# Fitting a two-helix minibinder to a Fusibacter acetyltransferase

The surface this binder covers is formed mainly by two helices of the ribosomal-protein-S5p-alanine acetyltransferase from Fusibacter. One presents a run of mostly hydrophobic residues and ends in an acidic loop. The other offers a serine, an alanine and a glutamate. The 64-residue minibinder lays its first helix chiefly along the former and its second against the latter.

Target sequence: MIFIENEHIKCRATLSADLEFVKTAEGDAENSRFVSQWTVSQHLAAIGDEDQMHITIEDSKTGKKVGYMLVAGLKNNNNNIELRRIVITDKGHGYGRQAFILMKQYIFDELKAHRLWLDVKTYNERGRHLYKSEGFVEEGIMRESTFYNGQYDSMVIMSILEHEYREFVHML

Starting binder: MRRLGLDPDSLLRSIRKAQYRRFAAEVERAERRGNPPTDANYRRGVKRLDEFLEEIERAIRAAQ

Here is the predicted structure of the unmutated complex.
């Protein structure tokens, strides 16, 4: 099932056959600092969860898998949707930016969200820069809220509201 | 979701979710026993799941 696409990328439902790609993507040394390593059963559970979307990103011309996303909060009574993960494996080609453009469109226009939010490790400067450029606002810091590789890391909470998304799109 | 009833895409999504939850539980039990999915066992499970879901989709689409 295709959720949304444009001339650059296609965002579709992850299939069980995609999980070799997903595990490789999250296990890559450059990505493992920023995303947790899930088991196969954890990924399958996310695909089967009514509250979540597990999304595979393909290049629209070649069909090559270039990343994946996890979205949560589909059943949230306050219309808050979380972007839980975004992992781009083919970096430097603008796929991350295109993925955010399409996901904001899908989240606000199709899912009727009020708020799209994420967390990001404080030291992930590239990620924070990207999210700010996509209209996300930093709300605060969850101090030492995650444990990874023997250390506690802090997370920045960032969000964009529906009216801010509408204003952002209008300016384009 | 705002839609109720027998919409084909909603029905297919619900069936897929249920089948993936079942497969996840099966794989999780194997992982807990120290026997994580190997390529062969996992691929057989994947193939069975995909074939079942494709058959269900064809049946639902044909009923429209």
């Amino acid at each position: 099932m295709i959720f949304i696409e444009n001339e650059h990328i296609k965002c579709r439902a992850t299939l069980s056959a995609d999980l070799e790609f997903v595990k490789t993507a999250e296990g890559d040394a450059e990505n493992s600092r920023f995303v947790s390593q899930w088991t196969v059963s954890q990924h399958l559970a996310a695909i089967g969860d009514e509250d979540q979307m597990h999304i595979t990103i393909e290049d629209s011309k070649t069909g090559k898998k270039v990343g994946y996303m996890l979205v949560a909060g589909l059943k949230n009574n306050n219309n808050n949707i979380e972007l839980r993960r975004i992992v781009i494996t083919d970096k430097g080609h603008g796929y991350g930016r295109q993925a955010f453009i399409l996901m904001k469109q899908y989240i606000f226009d199709e899912l009727k969200a009020h708020r799209l939010w994420l967390d990001v490790k404080t030291y992930n400067e590239r990620g924070r820069h990207l999210y700010k450029s996509e209209g996300f606002v930093e709300e605060g810091i969850m101090r030492e809220s995650t444990f990874y590789n023997g250390q506690y890391d802090s997370m920045v909470i960032m969000s964009i509201l529906e009216h801010e998304y509408r204003e952002f799109v209008h300016m384009l | 979701m705002r839609r109720l009833g027998l919409d084909p895409d909603s029905l297919l999504r619900s069936i897929r979710k249920a089948q993936y939850r079942r497969f996840a539980a099966e794989v999780e039990r194997a992982e807990r026993r120290g026997n994580p999915p190997t390529d062969a066992n996992y691929r057989r499970g994947v193939k069975r799941l995909d074939e079942f879901l494709e058959e269900i989709e064809r049946a639902i689409r044909a009923a429209q």

All structures and binding effects described here are computed, and none has been measured. Each variant mutates the incumbent, the best design so far, and is compared with it. Mutations always refer to the binder and carry forward only when a variant becomes the incumbent.

## The acidic loop and the helical face

The first variant combines K17Q and V46I. On the binder's first helix, K17 hydrogen-bonds to the backbone of target I47, D49 and Q52, while V46, on the second, rests against target S16 and A17. The pair is predicted to destabilize the complex severely. No reliable pose emerges, though losing a positive charge beside an acidic loop and crowding position 46 are both plausible causes.

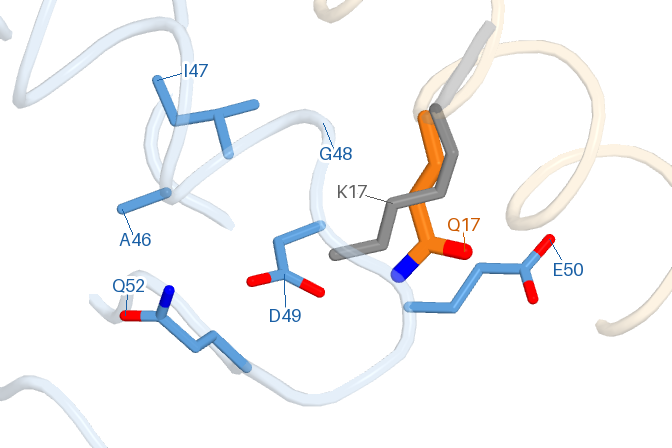
K17Q near target I47, D49 and Q52, with the old side chain in gray, the new one in orange and target residues in blue. Each close-up shows one of several predicted models, with close polar atoms joined by dashes; the text follows the consensus of the predictions, so the two can differ.

Next come R21N, V27L and R43N. Binder R21 and R43 form salt bridges with target E50 and E20, respectively, and V27 sits against target V40, S41 and L44. Together these mutations are predicted to impair binding greatly, and the binder's placement becomes uncertain. Asparagine has neither arginine's reach nor its charge, so both salt bridges are presumably lost.

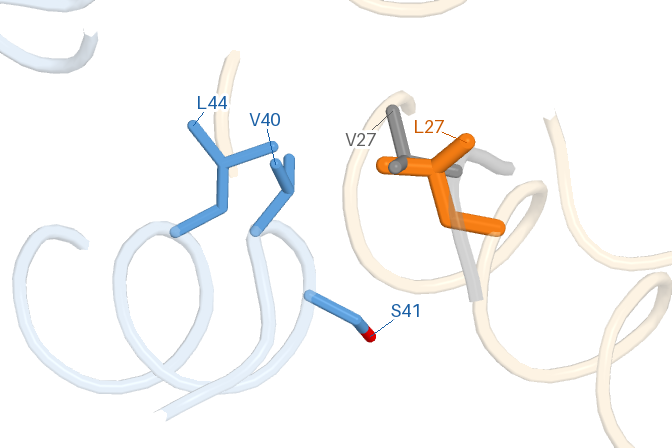
V27L beside target V40, S41 and L44.

A24L and R43L replace a small alanine touching target L44 and A45, along with the arginine paired with target E20. The prediction is a much less stable complex, with no dependable pose. Leucine may be too large for the alanine's space, and at position 43 it cannot answer a negative charge.

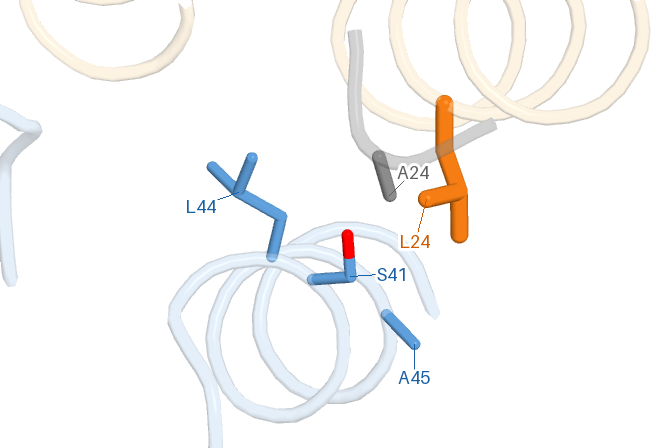
A24L facing target S41, L44 and A45.

## Around target S16 and I47

K17N, Y20F and Y42Q change the loop-binding lysine and two tyrosines. Both tyrosines hydrogen-bond to the backbone of target S16. Binder Y20 also lies against target L15, S16, L44 and I47, and Y42 against V40. This variant is predicted to impair binding, though less drastically than the preceding ones. Its pose is unresolved, but removing both tyrosine hydroxyls could leave the S16 backbone without partners.

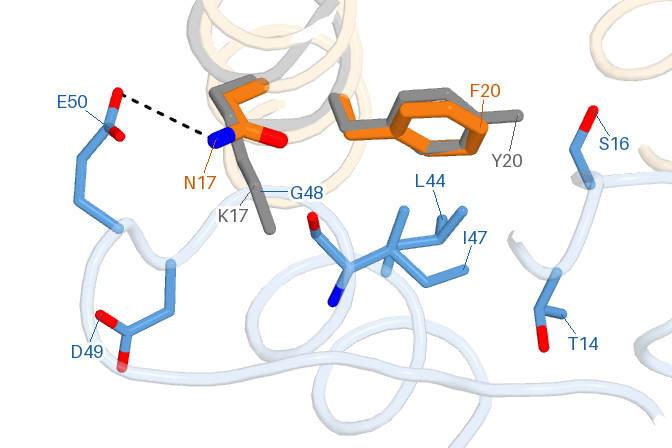
Y20F and K17N near target S16, L44, I47 and D49.

K17R, Y20W and V46L enlarge three binder residues: the lysine at the acidic loop, the tyrosine between the target helices and the valine over target S16 and A17. A large loss of stability is predicted for the complex. With no trustworthy pose, crowding is only a guess, and it cannot be pinned on any one mutation.

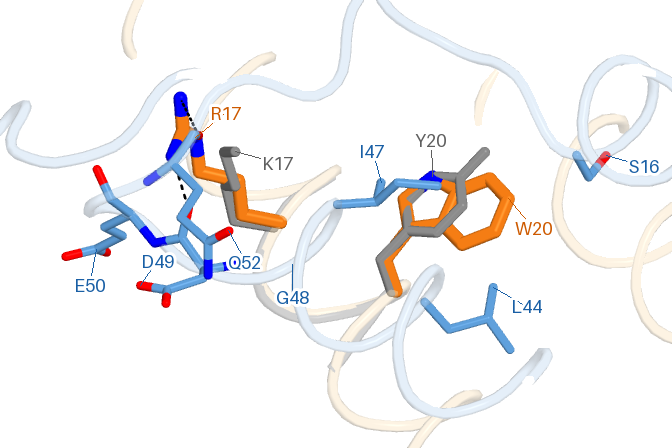
K17R and Y20W with target S16, L44, I47, D49 and E50.

Y20H comes paired with D50E. Binder Y20 has its broad contact and its hydrogen bond to target S16, whereas binder D50, on the second helix, only grazes target S16 and A17. The pair is predicted to improve binding and becomes the incumbent. Binder H20 rests on target I47 alone, and the new glutamate just brushes S16. These sparser contacts do not explain the gain. Glutamate generally suits a helix better than aspartate, which may contribute.

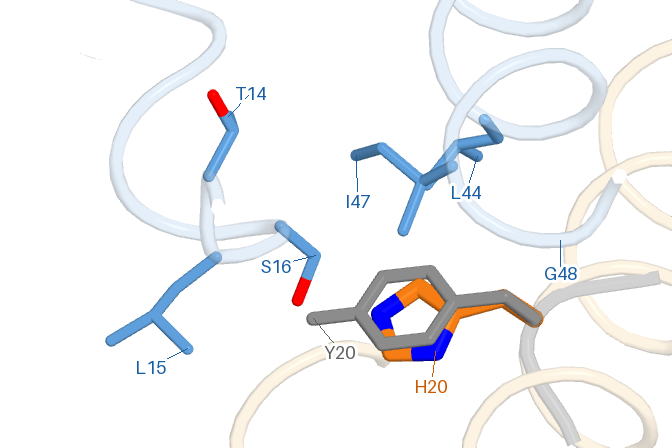
Y20H among target L15, S16, L44 and I47.

## Along both binder helices

From this incumbent, K17H and E28H alter the lysine bonded to the target's loop backbone and a glutamate leaning on target S41. They are predicted to destabilize the complex sharply, leaving the docking uncertain. Histidine is shorter than lysine and mostly neutral, so it may serve the acidic loop poorly.

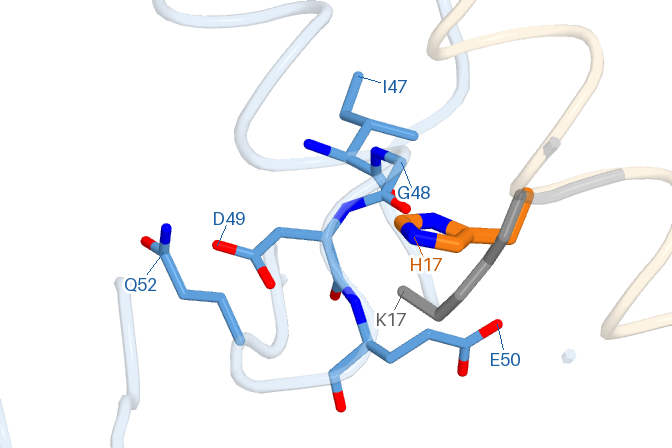
K17H, laid onto the earlier design's pose, near target I47, D49, E50 and Q52.

Y42L and E50R both fall on the binder's second helix. Y42 hydrogen-bonds to target S16 and touches V40, while binder E50 hardly reaches S16. Binding is predicted to be badly impaired, and no clear pose is found. Leucine cannot make the tyrosine's hydrogen bond, although the charge reversal at position 50 could matter too.

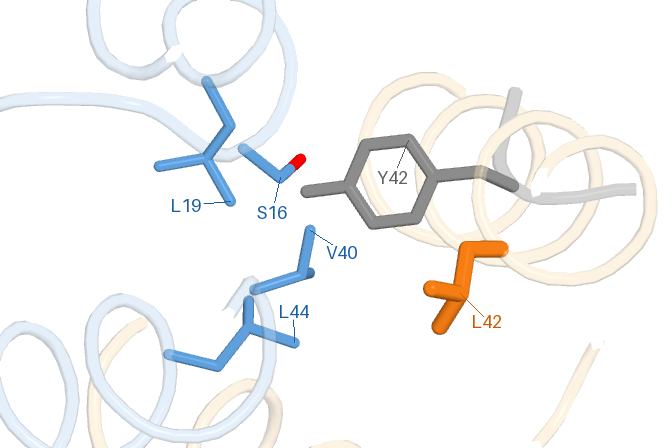
Y42L near target S16, L19, V40 and L44.

H20L and R21F put hydrophobic side chains at adjacent binder positions. H20 touches target I47, and R21 bonds to the backbone of target G48 and pairs with target E50. The variant is predicted to destabilize the complex substantially. Its placement is unreliable, but a phenyl ring seems a poor partner for backbone carbonyls and a carboxylate.

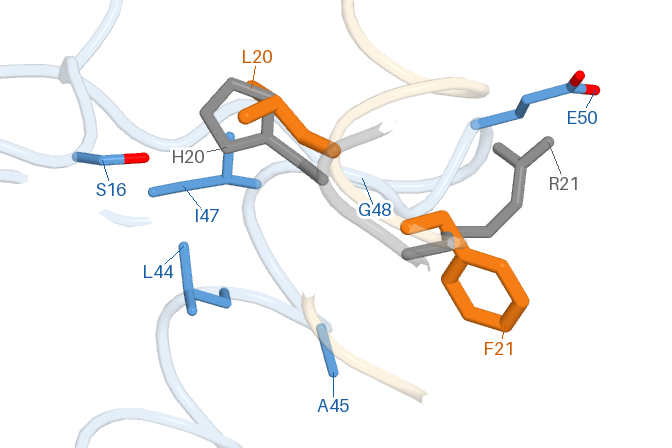
R21F and H20L beside target I47, G48 and E50.

R13D, V27F and E28A span the first helix, where R13 touches target M1, V27 meets target V40, S41 and L44, and E28 contacts S41. Here the mutations are predicted to impair binding heavily, without a settled pose. As with the earlier leucine, a larger residue may not fit at position 27, but neither substitution is tested alone.

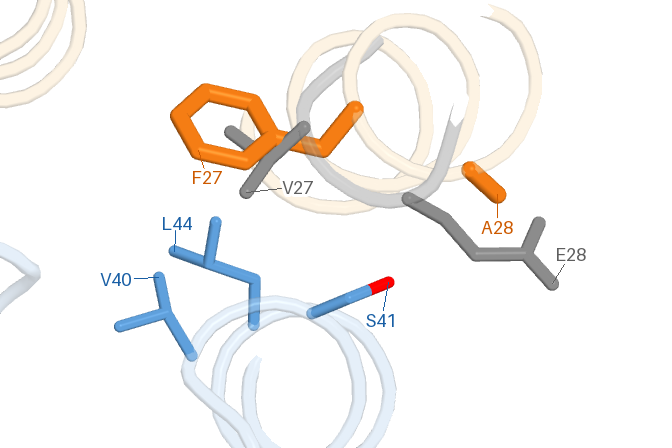
V27F and E28A against target V40, S41 and L44.

## Beside target L44 and V40

H20Y restores the original tyrosine in place of the histidine on target I47, and F23Y adds a hydroxyl to the ring on target L44. The complex is predicted to be strongly destabilized, and the binder cannot be placed with confidence. The extra hydroxyl at position 23 may be awkward beside a leucine, or the reversion may undo the earlier gain.

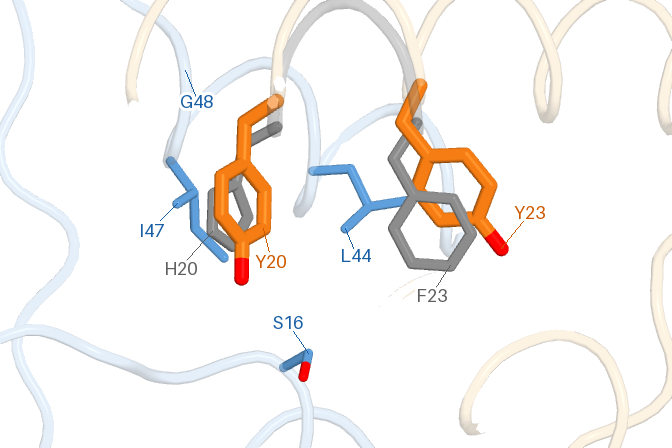
H20Y and F23Y near target S16, L44 and I47.

With A24I and Y42A, the alanine against target L44 and A45 grows, while the tyrosine spanning target S16 and V40 shrinks. This combination is predicted to impair binding severely. No convincing pose results, and the binder may be crowded in one place and hollowed out in another.

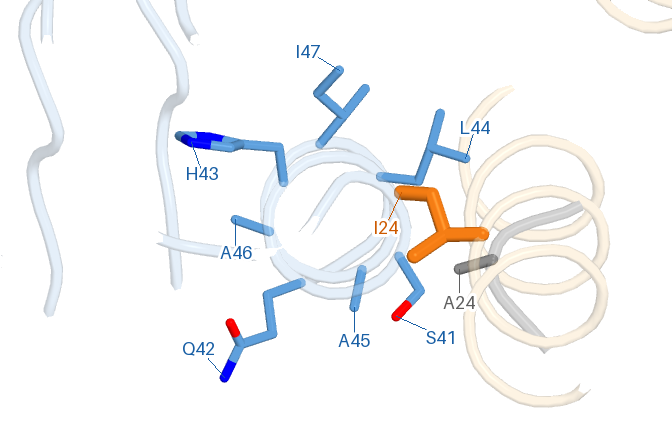
A24I, laid onto the earlier design's pose, beside target S41, L44 and A45.

F23L and Y42T trim two aromatic residues, the one on target L44 and the one reaching target S16 and V40. A steep drop in complex stability is predicted. This time the contacts can be read. Binder L23 still touches L44, but T42 only skims S16, having lost both the hydrogen bond and the V40 contact. Binder H20 gains a hydrogen bond to S16, apparently too little to compensate. The missing tyrosine is the likelier cause, though the smaller residue at position 23 may contribute.

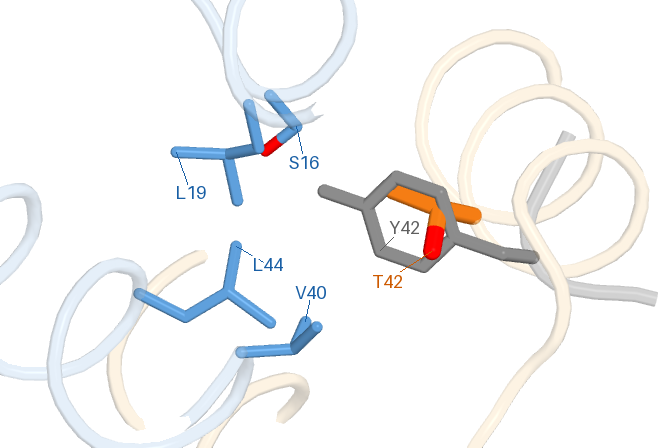
Y42T with target S16, L19, V40 and L44.

## The charged edges

R13Y, K17E and L49I change the arginine on target M1, the lysine at the acidic loop and a binder leucine that scarcely meets target S16. They are predicted to impair binding by a wide margin. The pose is undetermined, but a glutamate at binder position 17 would probably be repelled by target D49 and E50.

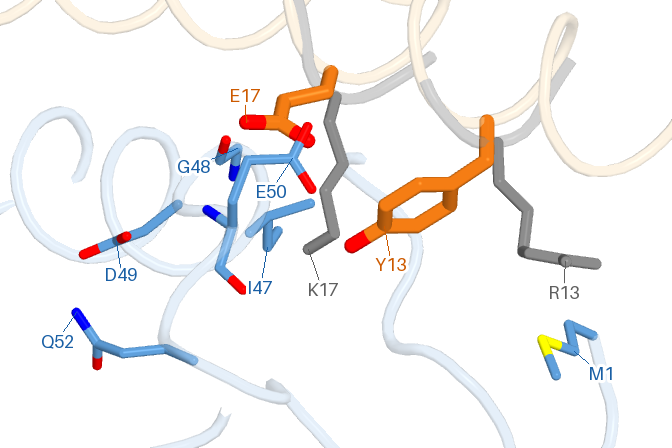
K17E and R13Y, laid onto the earlier design's pose, near target M1, D49 and E50.

G5A, H20Y and R43K affect a loop glycine with no lasting target contact, the histidine on target I47 and the arginine paired with target E20. The trio is predicted to destabilize the complex greatly. Binder A5 stays clear of the target, and Y20 recovers its broad packing and hydrogen bond. However, K43 makes no steady contact, and binder E31 loses a hydrogen bond to the backbone of target V40. Lysine keeps the charge but may lack the reach or geometry for the salt bridge.

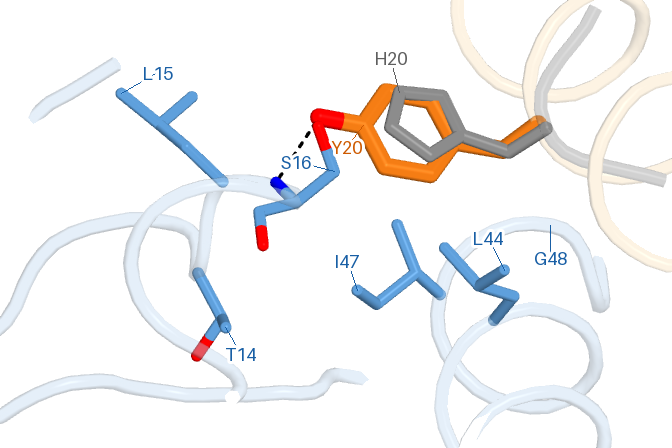
H20Y among target L15, S16, L44 and I47.

## From target S41 to the loop and S16

F23Y, A24I and E28T line the first helix, where the existing residues touch target L44, A45 and S41. Predicted binding is much impaired, and no firm pose emerges. Two of these mutations have already appeared in poorer variants, consistent with little spare room around L44. The threonine's role is unclear.

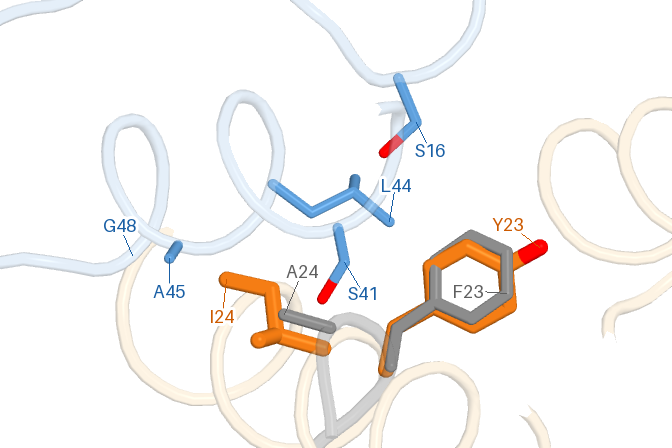
A24I and F23Y facing target S41, L44 and A45.

K17N and E31P sit far apart on the binder's first helix. K17 bonds to the backbone around the acidic loop, and E31 hydrogen-bonds to target V40 and S41. The pair is predicted to destabilize the complex markedly, with no credible docking. Proline cannot supply glutamate's hydrogen bonds and may distort the helix, while asparagine gives up the lysine's length and charge.

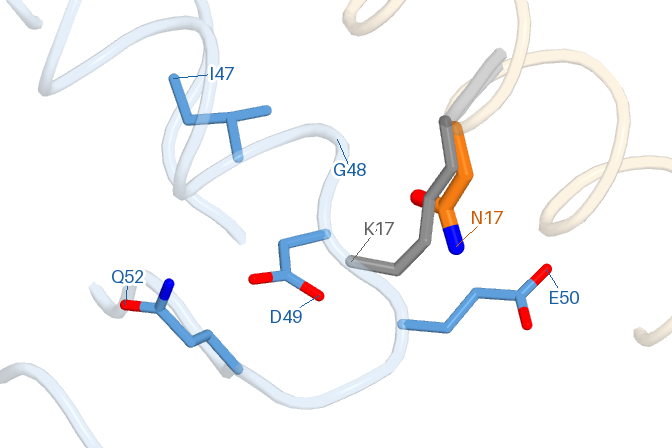
K17N near target I47, D49, E50 and Q52.

K17R, H20Y and V46S replace the lysine at the loop, the histidine on target I47 and the valine against target S16 and A17. This variant is predicted to improve binding greatly and becomes the incumbent. Binder S46 hydrogen-bonds to target S16 and the backbone of A17, while Y20 bonds to the S16 backbone and packs against S16, L44 and I47. Binder R17 rests on target G48 and E50 without the lysine's hydrogen bonds, and R21 loses its salt bridge.

K17R and H20Y have each appeared in poorer variants, so V46S is a tempting explanation: a small polar residue can satisfy groups that valine merely covers. It is never tested alone, however, so the credit belongs to the combination.

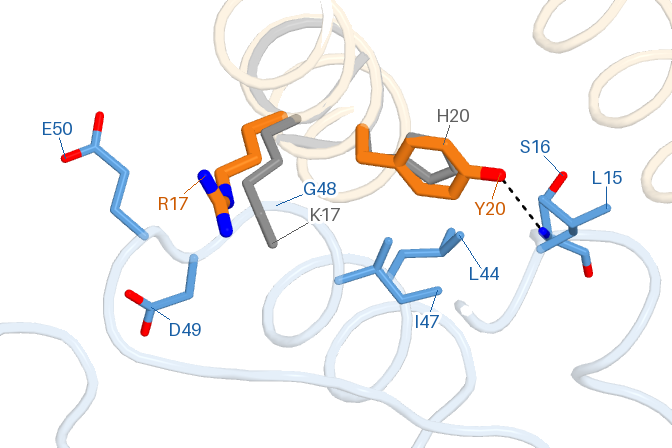
K17R and H20Y near target S16, L44, I47, G48 and E50.

## What this surface asks of a binder

That last incumbent is the best design overall, with a confidently modelled interface and far better predicted binding than the start. It carries K17R, V46S and D50E, with tyrosine back at position 20.

Final binder: MRRLGLDPDSLLRSIRRAQYRRFAAEVERAERRGNPPTDANYRRGSKRLEEFLEEIERAIRAAQ

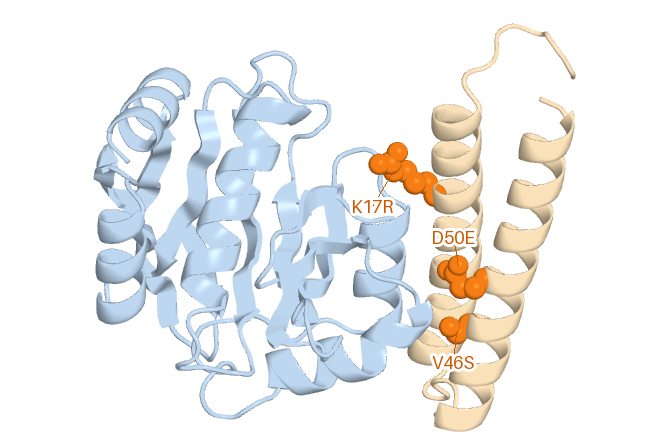
The whole final complex, with the target in pale blue, the binder in pale orange and side chains that differ from the start as orange spheres.

The predictions favor surrounding target S16 with hydrogen-bonding partners: tyrosines at binder positions 20 and 42, and a serine at 46. Histidine is also workable at position 20. Along the target helix bearing V40, L44 and A45, they favor a close hydrophobic fit from binder F23, A24 and V27, with E28 against target S41 and E31 bonding to target T39, V40 and S41.

At the edges, the favored side chains are long and positive: arginine or lysine at binder position 17 and arginine at 21 beside the acidic loop, and arginine at 43 opposite target E20.

Because every variant changes several residues, the warnings are tentative. The predictions argue against more bulk at binder positions 24, 27 and 46, replacing the tyrosine at 42, removing positive charge near the acidic loop, and assuming that lysine can stand in for arginine at 43.